# Side-chain recognition between a nanobody and a PPM-type phosphatase

The surface covered by the nanobody was made of loops flanked by short stretches of helix, mixing hydrophobic side chains with exposed backbone groups. It belonged to a PPM-type phosphatase domain-containing protein from Lactobacillaceae.

Target sequence: MEVAANSVIGKQRISNEDYVGYFKNQQGALIAILADGVGGSNGGEIAASTTVDFIGQAFQNHHISSIIDTKAWLSKTISDVNNKIVEMGIKDESLSKMATTVVVALFFGNQYLLTHLGDSRCYLLRSSQLKQLTVDHSYINFLIEKGEVKDGENIDSNLQNVIVKGLGVSSDADVDISNIQFRPGDQLLLCSDGLTKMVSDETISKILNMRLSGKQKVDRLIDTANDNGGKDNISAILIDDLG

Starting nanobody (VHH) sequence: QVQLVESGGGLVQAGDSLRLSCAASGRNFSKYAMGWFRQALGKEREFVAVINWTGGSTYYTDSVKGRFTISRDNAKNTVYLQMNSLKPEDTAVYYCARLDFPAITGWELPQLYDYWGQGTQVTVSS

Modelled complex:
């Protein structure tokens, strides 16, 4: 199991409010965490880094005894960091508007737990085919889930970019946690929307299928996003050699 | 059932102040963000201000920044809009609204709000 991670400002930005990290517990199990911060006045950077560091440091002290207990631990840990971000915003008005997305992959044995809030994504490459494992928490997807809009229906462009879940935006940070078994040769990509808005799924799949190191793939993904405009912070974590 | 009832509107002169109140019924007022919107005659409903569930974060449309202040009292289930230095351009029906999900972006979009009051008229004479 190898990890490659990178996060860059992007050509059209002056600061980076994305944050990435990966951590091991005392059993040698891995967690990978990516957060895309929002909030202005450095609030997004603080929300994203607080999220990644809080979850990662808590994981370093977590002992995996069962899937059920670890799901409960992850859910509580995400709720706790949400409360911390909210409390920081209460104590410091300059941070009152901060929020972040989060995507987490937690590996143990032959499986991983996956959870997210927001529009940062996790992709699986298996048998040369790319599949998005997360469903973006966008307003459009919320309406599709409620049956108010059909999948593929055109919606006002102002609504297409609305993100309806994240950390720091409510007292509730309830998450769905998936348990997924991995196979030899699987690749798992965590990324912020700075990648996916600039690079198509077809191009992501093409790069992940190249005979390159994980670092070379991540760097190629980021370089392609910058070459296509670099309109946002660009972050990726690639986990390969899962089998 | 959630009901939102605005009050405090009226006829005032340019330069005057008004304070609007929005009383919310129902459970869990302190769980939700609250917004103020306005609609002038013949125009689309437009965003004025929003306040998050704790009261710690506020956003304003540019034309009211520095003049209007949104606040909330979670113990009284009430959100307020203090409107100072009123101009004839502020003449509109003012609506209180509740946002039922934790949006990171898009608070200015009326489509995100599930519950609306019936509105209170504010008229600013020159």
């Amino acid at each position: 199991m190898e990890v490659a991670a990178n996060s860059v400002i992007g050509k059209q930005r002056i600061s980076n409010e994305d944050y990435v990290g990966y951590f091991k517990n005392q059993q040698g199990a891995l967690i990978a965490i990516l957060a895309d911060g929002v909030g202005g006045s450095n609030g997004g950077e603080i929300a994203a880094s607080t999220t990644v560091d809080f979850i990662g440091q808590a994981f370093q002290n977590h002992h995996i005894s069962s899937i059920i207990d670890t799901k409960a631990w992850l859910s509580k840990t995400i709720s706790d960091v949400n409360n911390k971000i909210v409390e920081m915003g209460i104590k410091d008005e300059s941070l009152s508007k901060m929020a972040t997305t989060v995507v987490v992959a937690l590996f143990f044995g032959n499986q991983y737990l996956l959870t997210h809030l927001g529009d940062s994504r996790c992709y699986l490459l298996r048998s040369s085919q790319l599949k998005q494992l997360t469903v973006d928490h966008s307003y459009i997807n919320f309406l599709i889930e409620k049956g108010e809009v059909k999948d593929g229906e055109n919606i006002d462009s102002n609504l297409q970019n609305v993100i309806v879940k994240g950390l720091g935006v409510s007292s509730d940070a309830d998450v769905d946690i998936s348990n997924i078994q991995f196979r030899p040769g699987d690749q798992l990509l965590l990324c912020s929307d700075g990648l996916t808005k600039m690079v198509s799924d077809e191009t992501i799949s093409k790069i992940l299928n190249m005979r390159l190191s994980g670092k070379q793939k991540v760097d190629r993904l980021i370089d392609t996003a910058n070459d296509n405009g670099g309109k946002d912070n660009i972050s990726a974590i690639l986990i390969d050699d899962l089998g | 059932q959630v009901q939102l009832v605005e009050s405090g509107g009226g006829l005032v002169q340019a330069g005057d102040s008004l304070r609007l109140s929005c009383a919310a019924s129902g459970r869990n007022f302190s769980k939700y963000a609250m917004g103020w919107f306005r609609q002038a005659l013949g125009k689309e409903r437009e965003f004025v201000a929003v306040i998050n569930w704790t009261g710690g974060s506020t956003y304003y449309t540019d034309s009211v920044k520095g003049r209007f202040t949104i606040s909330r009292d979670n113990a009284k289930n009430t959100v307020y809009l203090q409107m100072n230095s009123l101009k004839p351009e502020d003449t509109a029906v003012y609506y209180c609204a509740r946002l039922d999900f934790p949006a990171i972006t898009g608070w200015e979009l009326p489509q995100l709000y599930d519950y609306w009051g019936q509105g209170t008229q504010v008229t600013v004479s020159s």

The binder's CDR2 loop lay against target residues Val86, Ser96, Lys97 and Val169 to Ser171, while CDR3 reached Tyr139, Phe142 and much of the segment from Asn158 to Ser170. Numbering is sequential along each chain and follows no antibody convention. All structures and outcomes were computed predictions, and none was measured.

## G56H

Binder Gly56, in CDR2, made a backbone hydrogen bond to target Ser96. Against the starting design, predicted binding gave a large advantage to the G56H mutant. Histidine rested against target Ile90 in place of that bond, probably covering a hydrophobic helix surface that glycine had left open. The substitution was carried forward.

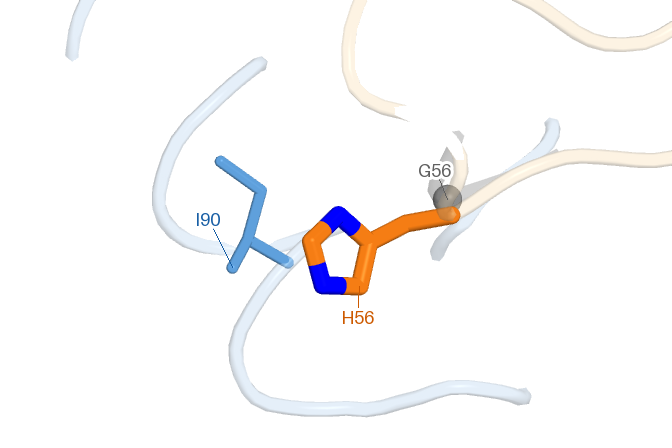
G56H beside target Ile90, with the old side chain in gray, the new one in orange and target residues in blue. Only one of the repeated predictions is pictured each time, with dashes for its possible hydrogen bonds; the text goes by what most predictions agree on, which may be fewer bonds.

## G106S

Binder Gly106, in CDR3, only grazed target Val162. When G106S was evaluated, it hurt predicted binding and was dropped. Serine brushed target Asn158 and Val162, while the neighboring binder Thr105 lost its hydrogen bonds to the backbone of target Asn161 and Ile163. Glycine's flexibility may have let the loop position that threonine.

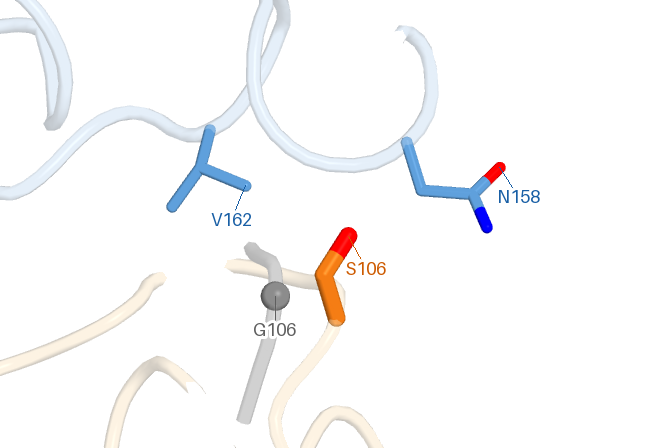
G106S with target Asn158 and Val162.

## F101I

Binder Phe101, in CDR3, sat against a hydrophobic patch of target Tyr139, Phe142 and Val164. The F101I mutant was predicted to be an improved binder and became the best design so far. Isoleucine kept all three partners, although binder Ile104 lost contact with target Ala99. The contacts did not explain the gain; a compact, branched side chain may simply have fitted better.

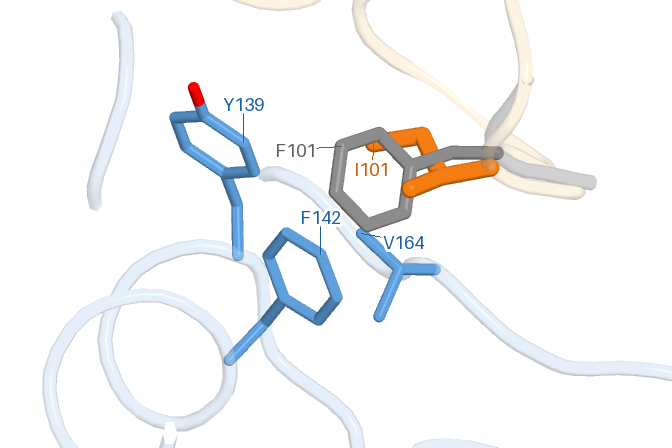
F101I with target Tyr139, Phe142 and Val164.

## L109D

Binder Leu109, in CDR3, touched target Asn158. Introduced into the best design so far, L109D produced a loss in predicted binding and was discarded. Aspartate lay against target Leu159, a poor partner for a charge. Elsewhere, contacts formed with target Ser170 and Ala99, but binder Ile104 left Lys165 and Gly166, and binder Thr105 lost its bond to Ile163. The charge may have unsettled the loop.

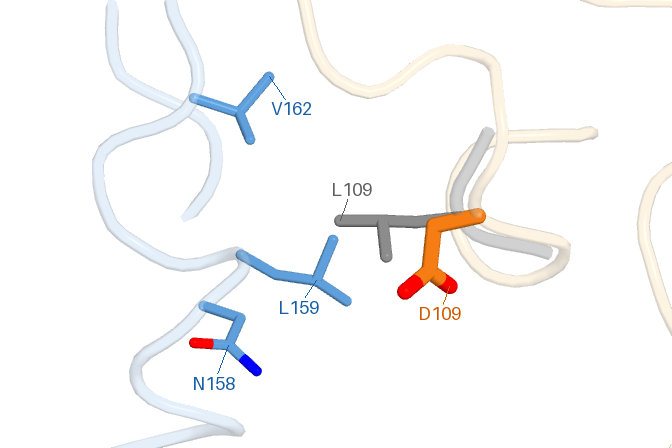
L109D with target Asn158, Leu159 and Val162.

## L109Y

The same leucine, next to target Asn158, was changed to tyrosine. In predicted binding, L109Y tied with the best design so far, so leucine stayed. The ring met target Leu159 and Val162, and binder Ile104 regained target Ala99. The position apparently accepted a large uncharged group without rewarding it.

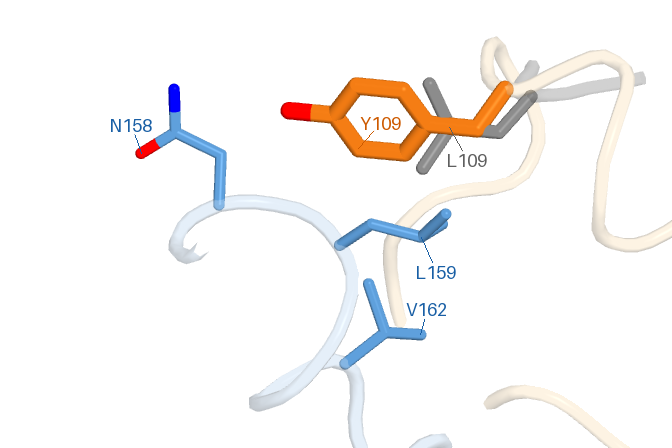
L109Y with target Asn158, Leu159 and Val162.

## W53S

Binder Trp53, in CDR2, spanned target Val86, Val169, Ser170 and Ser171. Evaluation of W53S showed that it greatly hurt predicted binding, and tryptophan was retained. Serine only skimmed Val169 and Ser170. The binder shifted, and other residues in both loops lost contacts with target Ser96, Val169 and Lys165. The broad indole ring had probably anchored the whole pose.

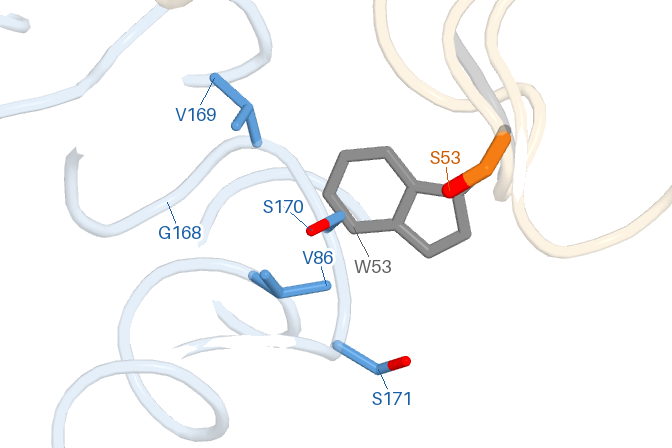
W53S with target Val86, Gly168, Val169, Ser170 and Ser171.

## I101V

Binder Ile101 contacted target Tyr139, Phe142 and Val164. The computed verdict on I101V was an equivalent binder, and isoleucine remained. Valine reached the same three residues, though binder Ile104 lost touch with target Gly166. Both side chains branch at the beta carbon, a shape that may have mattered more than one extra methylene.

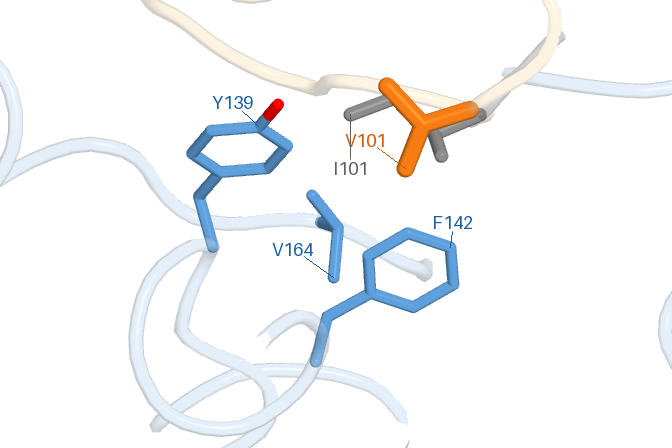
I101V with target Tyr139, Phe142 and Val164.

## Y59F

Binder Tyr59, in CDR2, leaned on target Lys97. Placed in the best design so far, Y59F produced no net change in predicted binding and was not adopted. Phenylalanine preserved the contact, suggesting that the tyrosine hydroxyl contributed little.

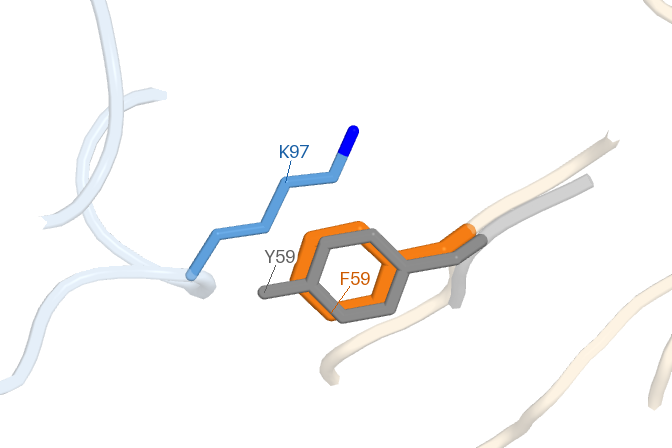
Y59F with target Lys97.

## L112Y

Binder Leu112, in CDR3, nestled against target Tyr139 and Val162. Compared with L112Y, the best design so far held a large advantage in predicted binding and was kept. The mutant could not be placed reliably on the target, so its contacts were unknown. A longer, rigid ring may have been too big for the space leucine filled.

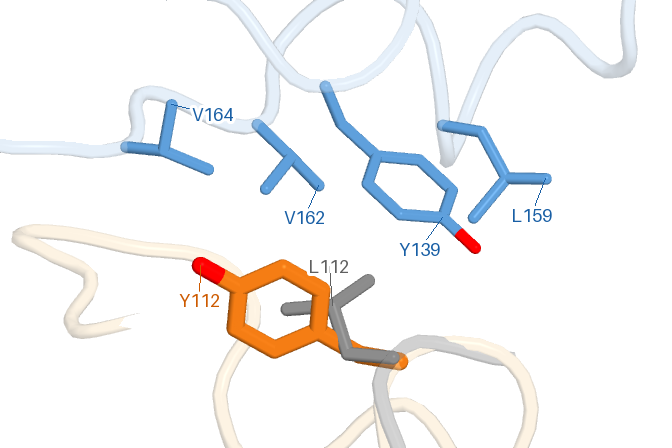
L112Y with target Tyr139, Leu159, Val162 and Val164.

## I104M

Binder Ile104, in CDR3, contacted target Val38, Ile163, Lys165, Gly166 and Val169, and shared a main-chain hydrogen bond with Ile163. On evaluation, I104M helped predicted binding and was carried forward. Methionine kept that bond and gave up Lys165, but added Ala99, Thr100 and Thr101 on a target strand. Its longer, flexible chain probably reached farther into a recess than isoleucine could.

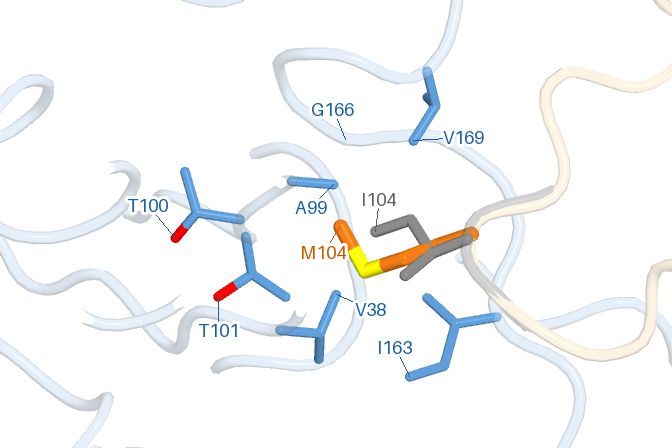
I104M with target Val38, Ala99, Thr100, Thr101, Ile163, Gly166 and Val169.

## I101F

With Met104 in place, binder Ile101 still touched target Tyr139, Phe142 and Val164. The I101F reversion was predicted to be an impaired binder and was set aside. Phenylalanine had the same partners, but binder Ser57 lost its hydrogen bond to the target Ser96 backbone, and binder Pro102 traded side-chain contact with target Lys165 for Ser170. The bulkier ring may have altered how the binder sat.

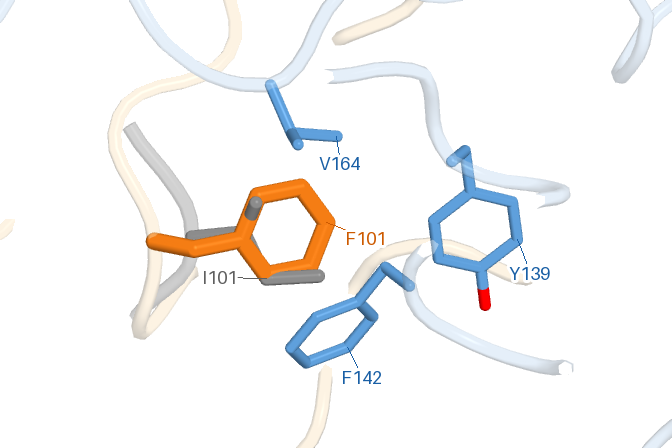
I101F with target Tyr139, Phe142 and Val164.

## H56G

Binder His56 lay against target Ile90. Introducing H56G into the best design so far produced a loss in predicted binding, so histidine stayed. Glycine made only glancing contact with target Gly89, Ile90 and Ser96, supporting the inference that covering Ile90 was useful.

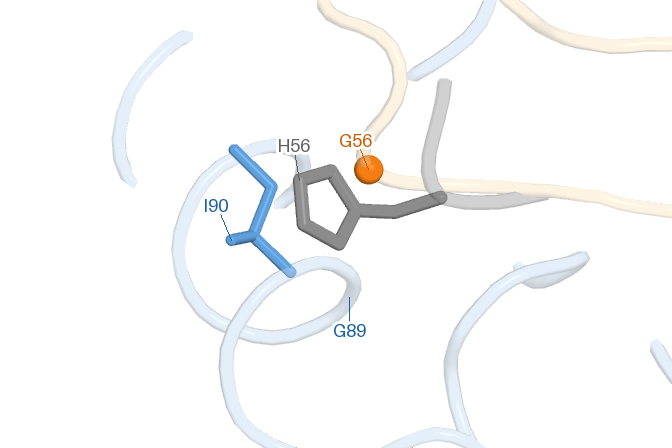
H56G with target Gly89 and Ile90.

## L109I

Binder Leu109 still adjoined target Asn158. Predicted binding for L109I was level with the best design so far, which remained unchanged. Isoleucine touched both Asn158 and Leu159. As with tyrosine, the precise shape of an uncharged side chain seemed unimportant here.

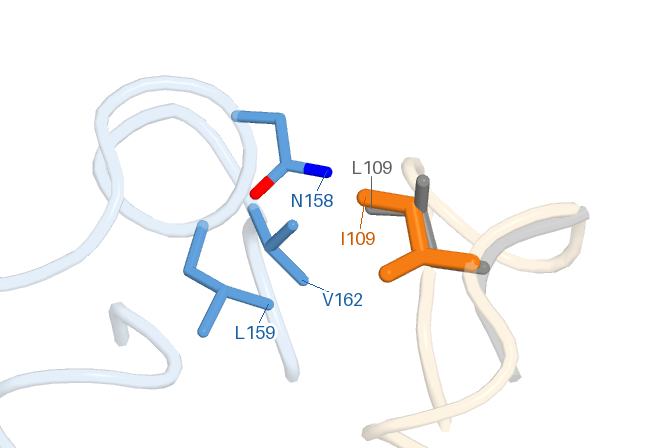
L109I with target Asn158, Leu159 and Val162.

## P102Y

Binder Pro102, in CDR3, contacted target Lys165 and Val169 and formed a main-chain hydrogen bond with Lys165. When assessed, P102Y severely hurt predicted binding and was dropped. Tyrosine lay against Val169 and Ser170, with both links to Lys165 gone, and binder Thr105 lost its bond to target Asn161. Proline's constrained backbone had probably held the loop in register.

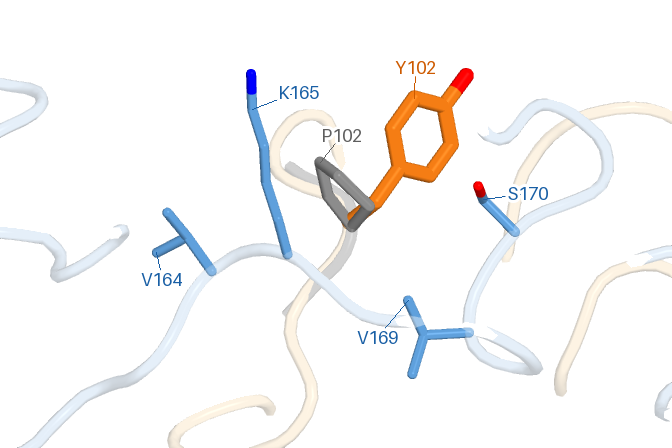
P102Y with target Val164, Lys165, Val169 and Ser170.

## P102I

Isoleucine then replaced the proline beside target Lys165 and Val169. The computed verdict on P102I was a greatly impaired binder, and proline was kept. Isoleucine also met Val169 and Ser170 and lacked the Lys165 bond, so aromatic bulk alone seemed not to explain the tyrosine result.

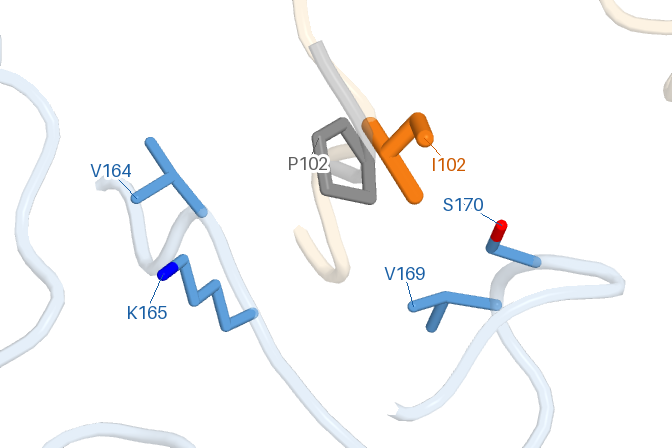
P102I with target Val164, Lys165, Val169 and Ser170.

## P102L

Leucine was next substituted for the proline that bonded to target Lys165 and touched Val169. In the best design so far, P102L produced a large loss in predicted binding and was discarded. Leucine likewise contacted Val169 and Ser170 without engaging Lys165. Hydrophobicity apparently could not replace proline's compact ring and backbone geometry.

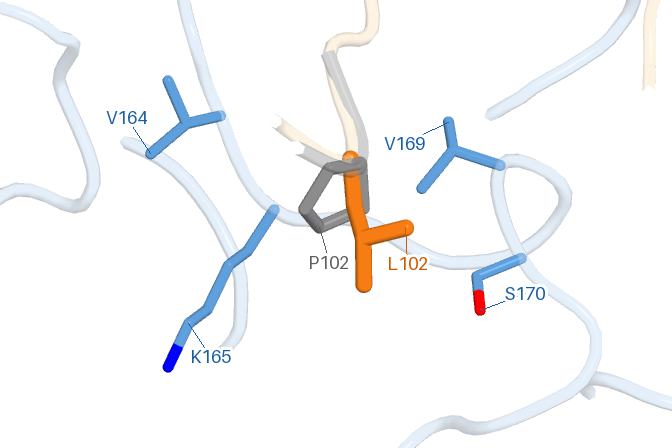
P102L with target Val164, Lys165, Val169 and Ser170.

## The resulting design

The best design overall was G56H/F101I/I104M. Its interface was modelled with confidence, and its predicted binding was far better than that of the starting nanobody.

Final sequence: QVQLVESGGGLVQAGDSLRLSCAASGRNFSKYAMGWFRQALGKEREFVAVINWTGHSTYYTDSVKGRFTISRDNAKNTVYLQMNSLKPEDTAVYYCARLDIPAMTGWELPQLYDYWGQGTQVTVSS

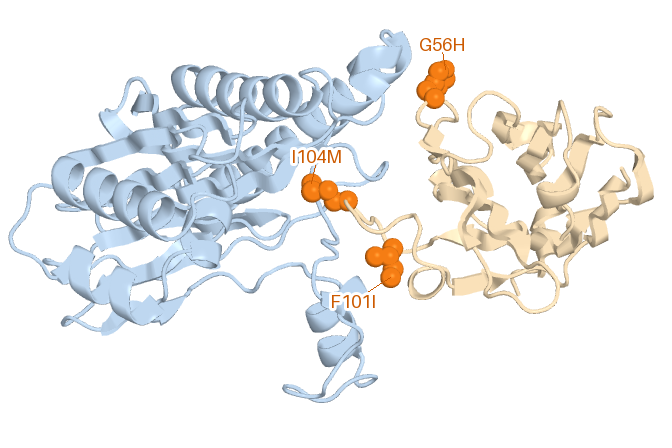
The whole final complex, with the target in pale blue, the binder in pale orange and the side chains that differ from the start as orange spheres.

## What the target wants from a binder

In CDR2, the predictions favored a broad tryptophan at binder position 53, across target Val86 and Val169 to Ser171, and histidine at 56 to cover Ile90. In CDR3, they favored isoleucine or valine at 101 against Tyr139, Phe142 and Val164, flexible methionine at 104 reaching Ala99 to Thr101, and leucine at 112 against Tyr139 and Val162. They also favored Pro102 and Gly106, which probably kept the binder loop placed to hydrogen-bond with the target backbone at Asn161, Ile163 and Lys165.

Binder position 59 tolerated tyrosine or phenylalanine, and 109 tolerated leucine, isoleucine or tyrosine. The predictions argued against stripping the ring from 53 or 56, placing an aromatic ring at 101 or 112, putting a negative charge at 109, or replacing the proline and glycine that appeared to shape CDR3.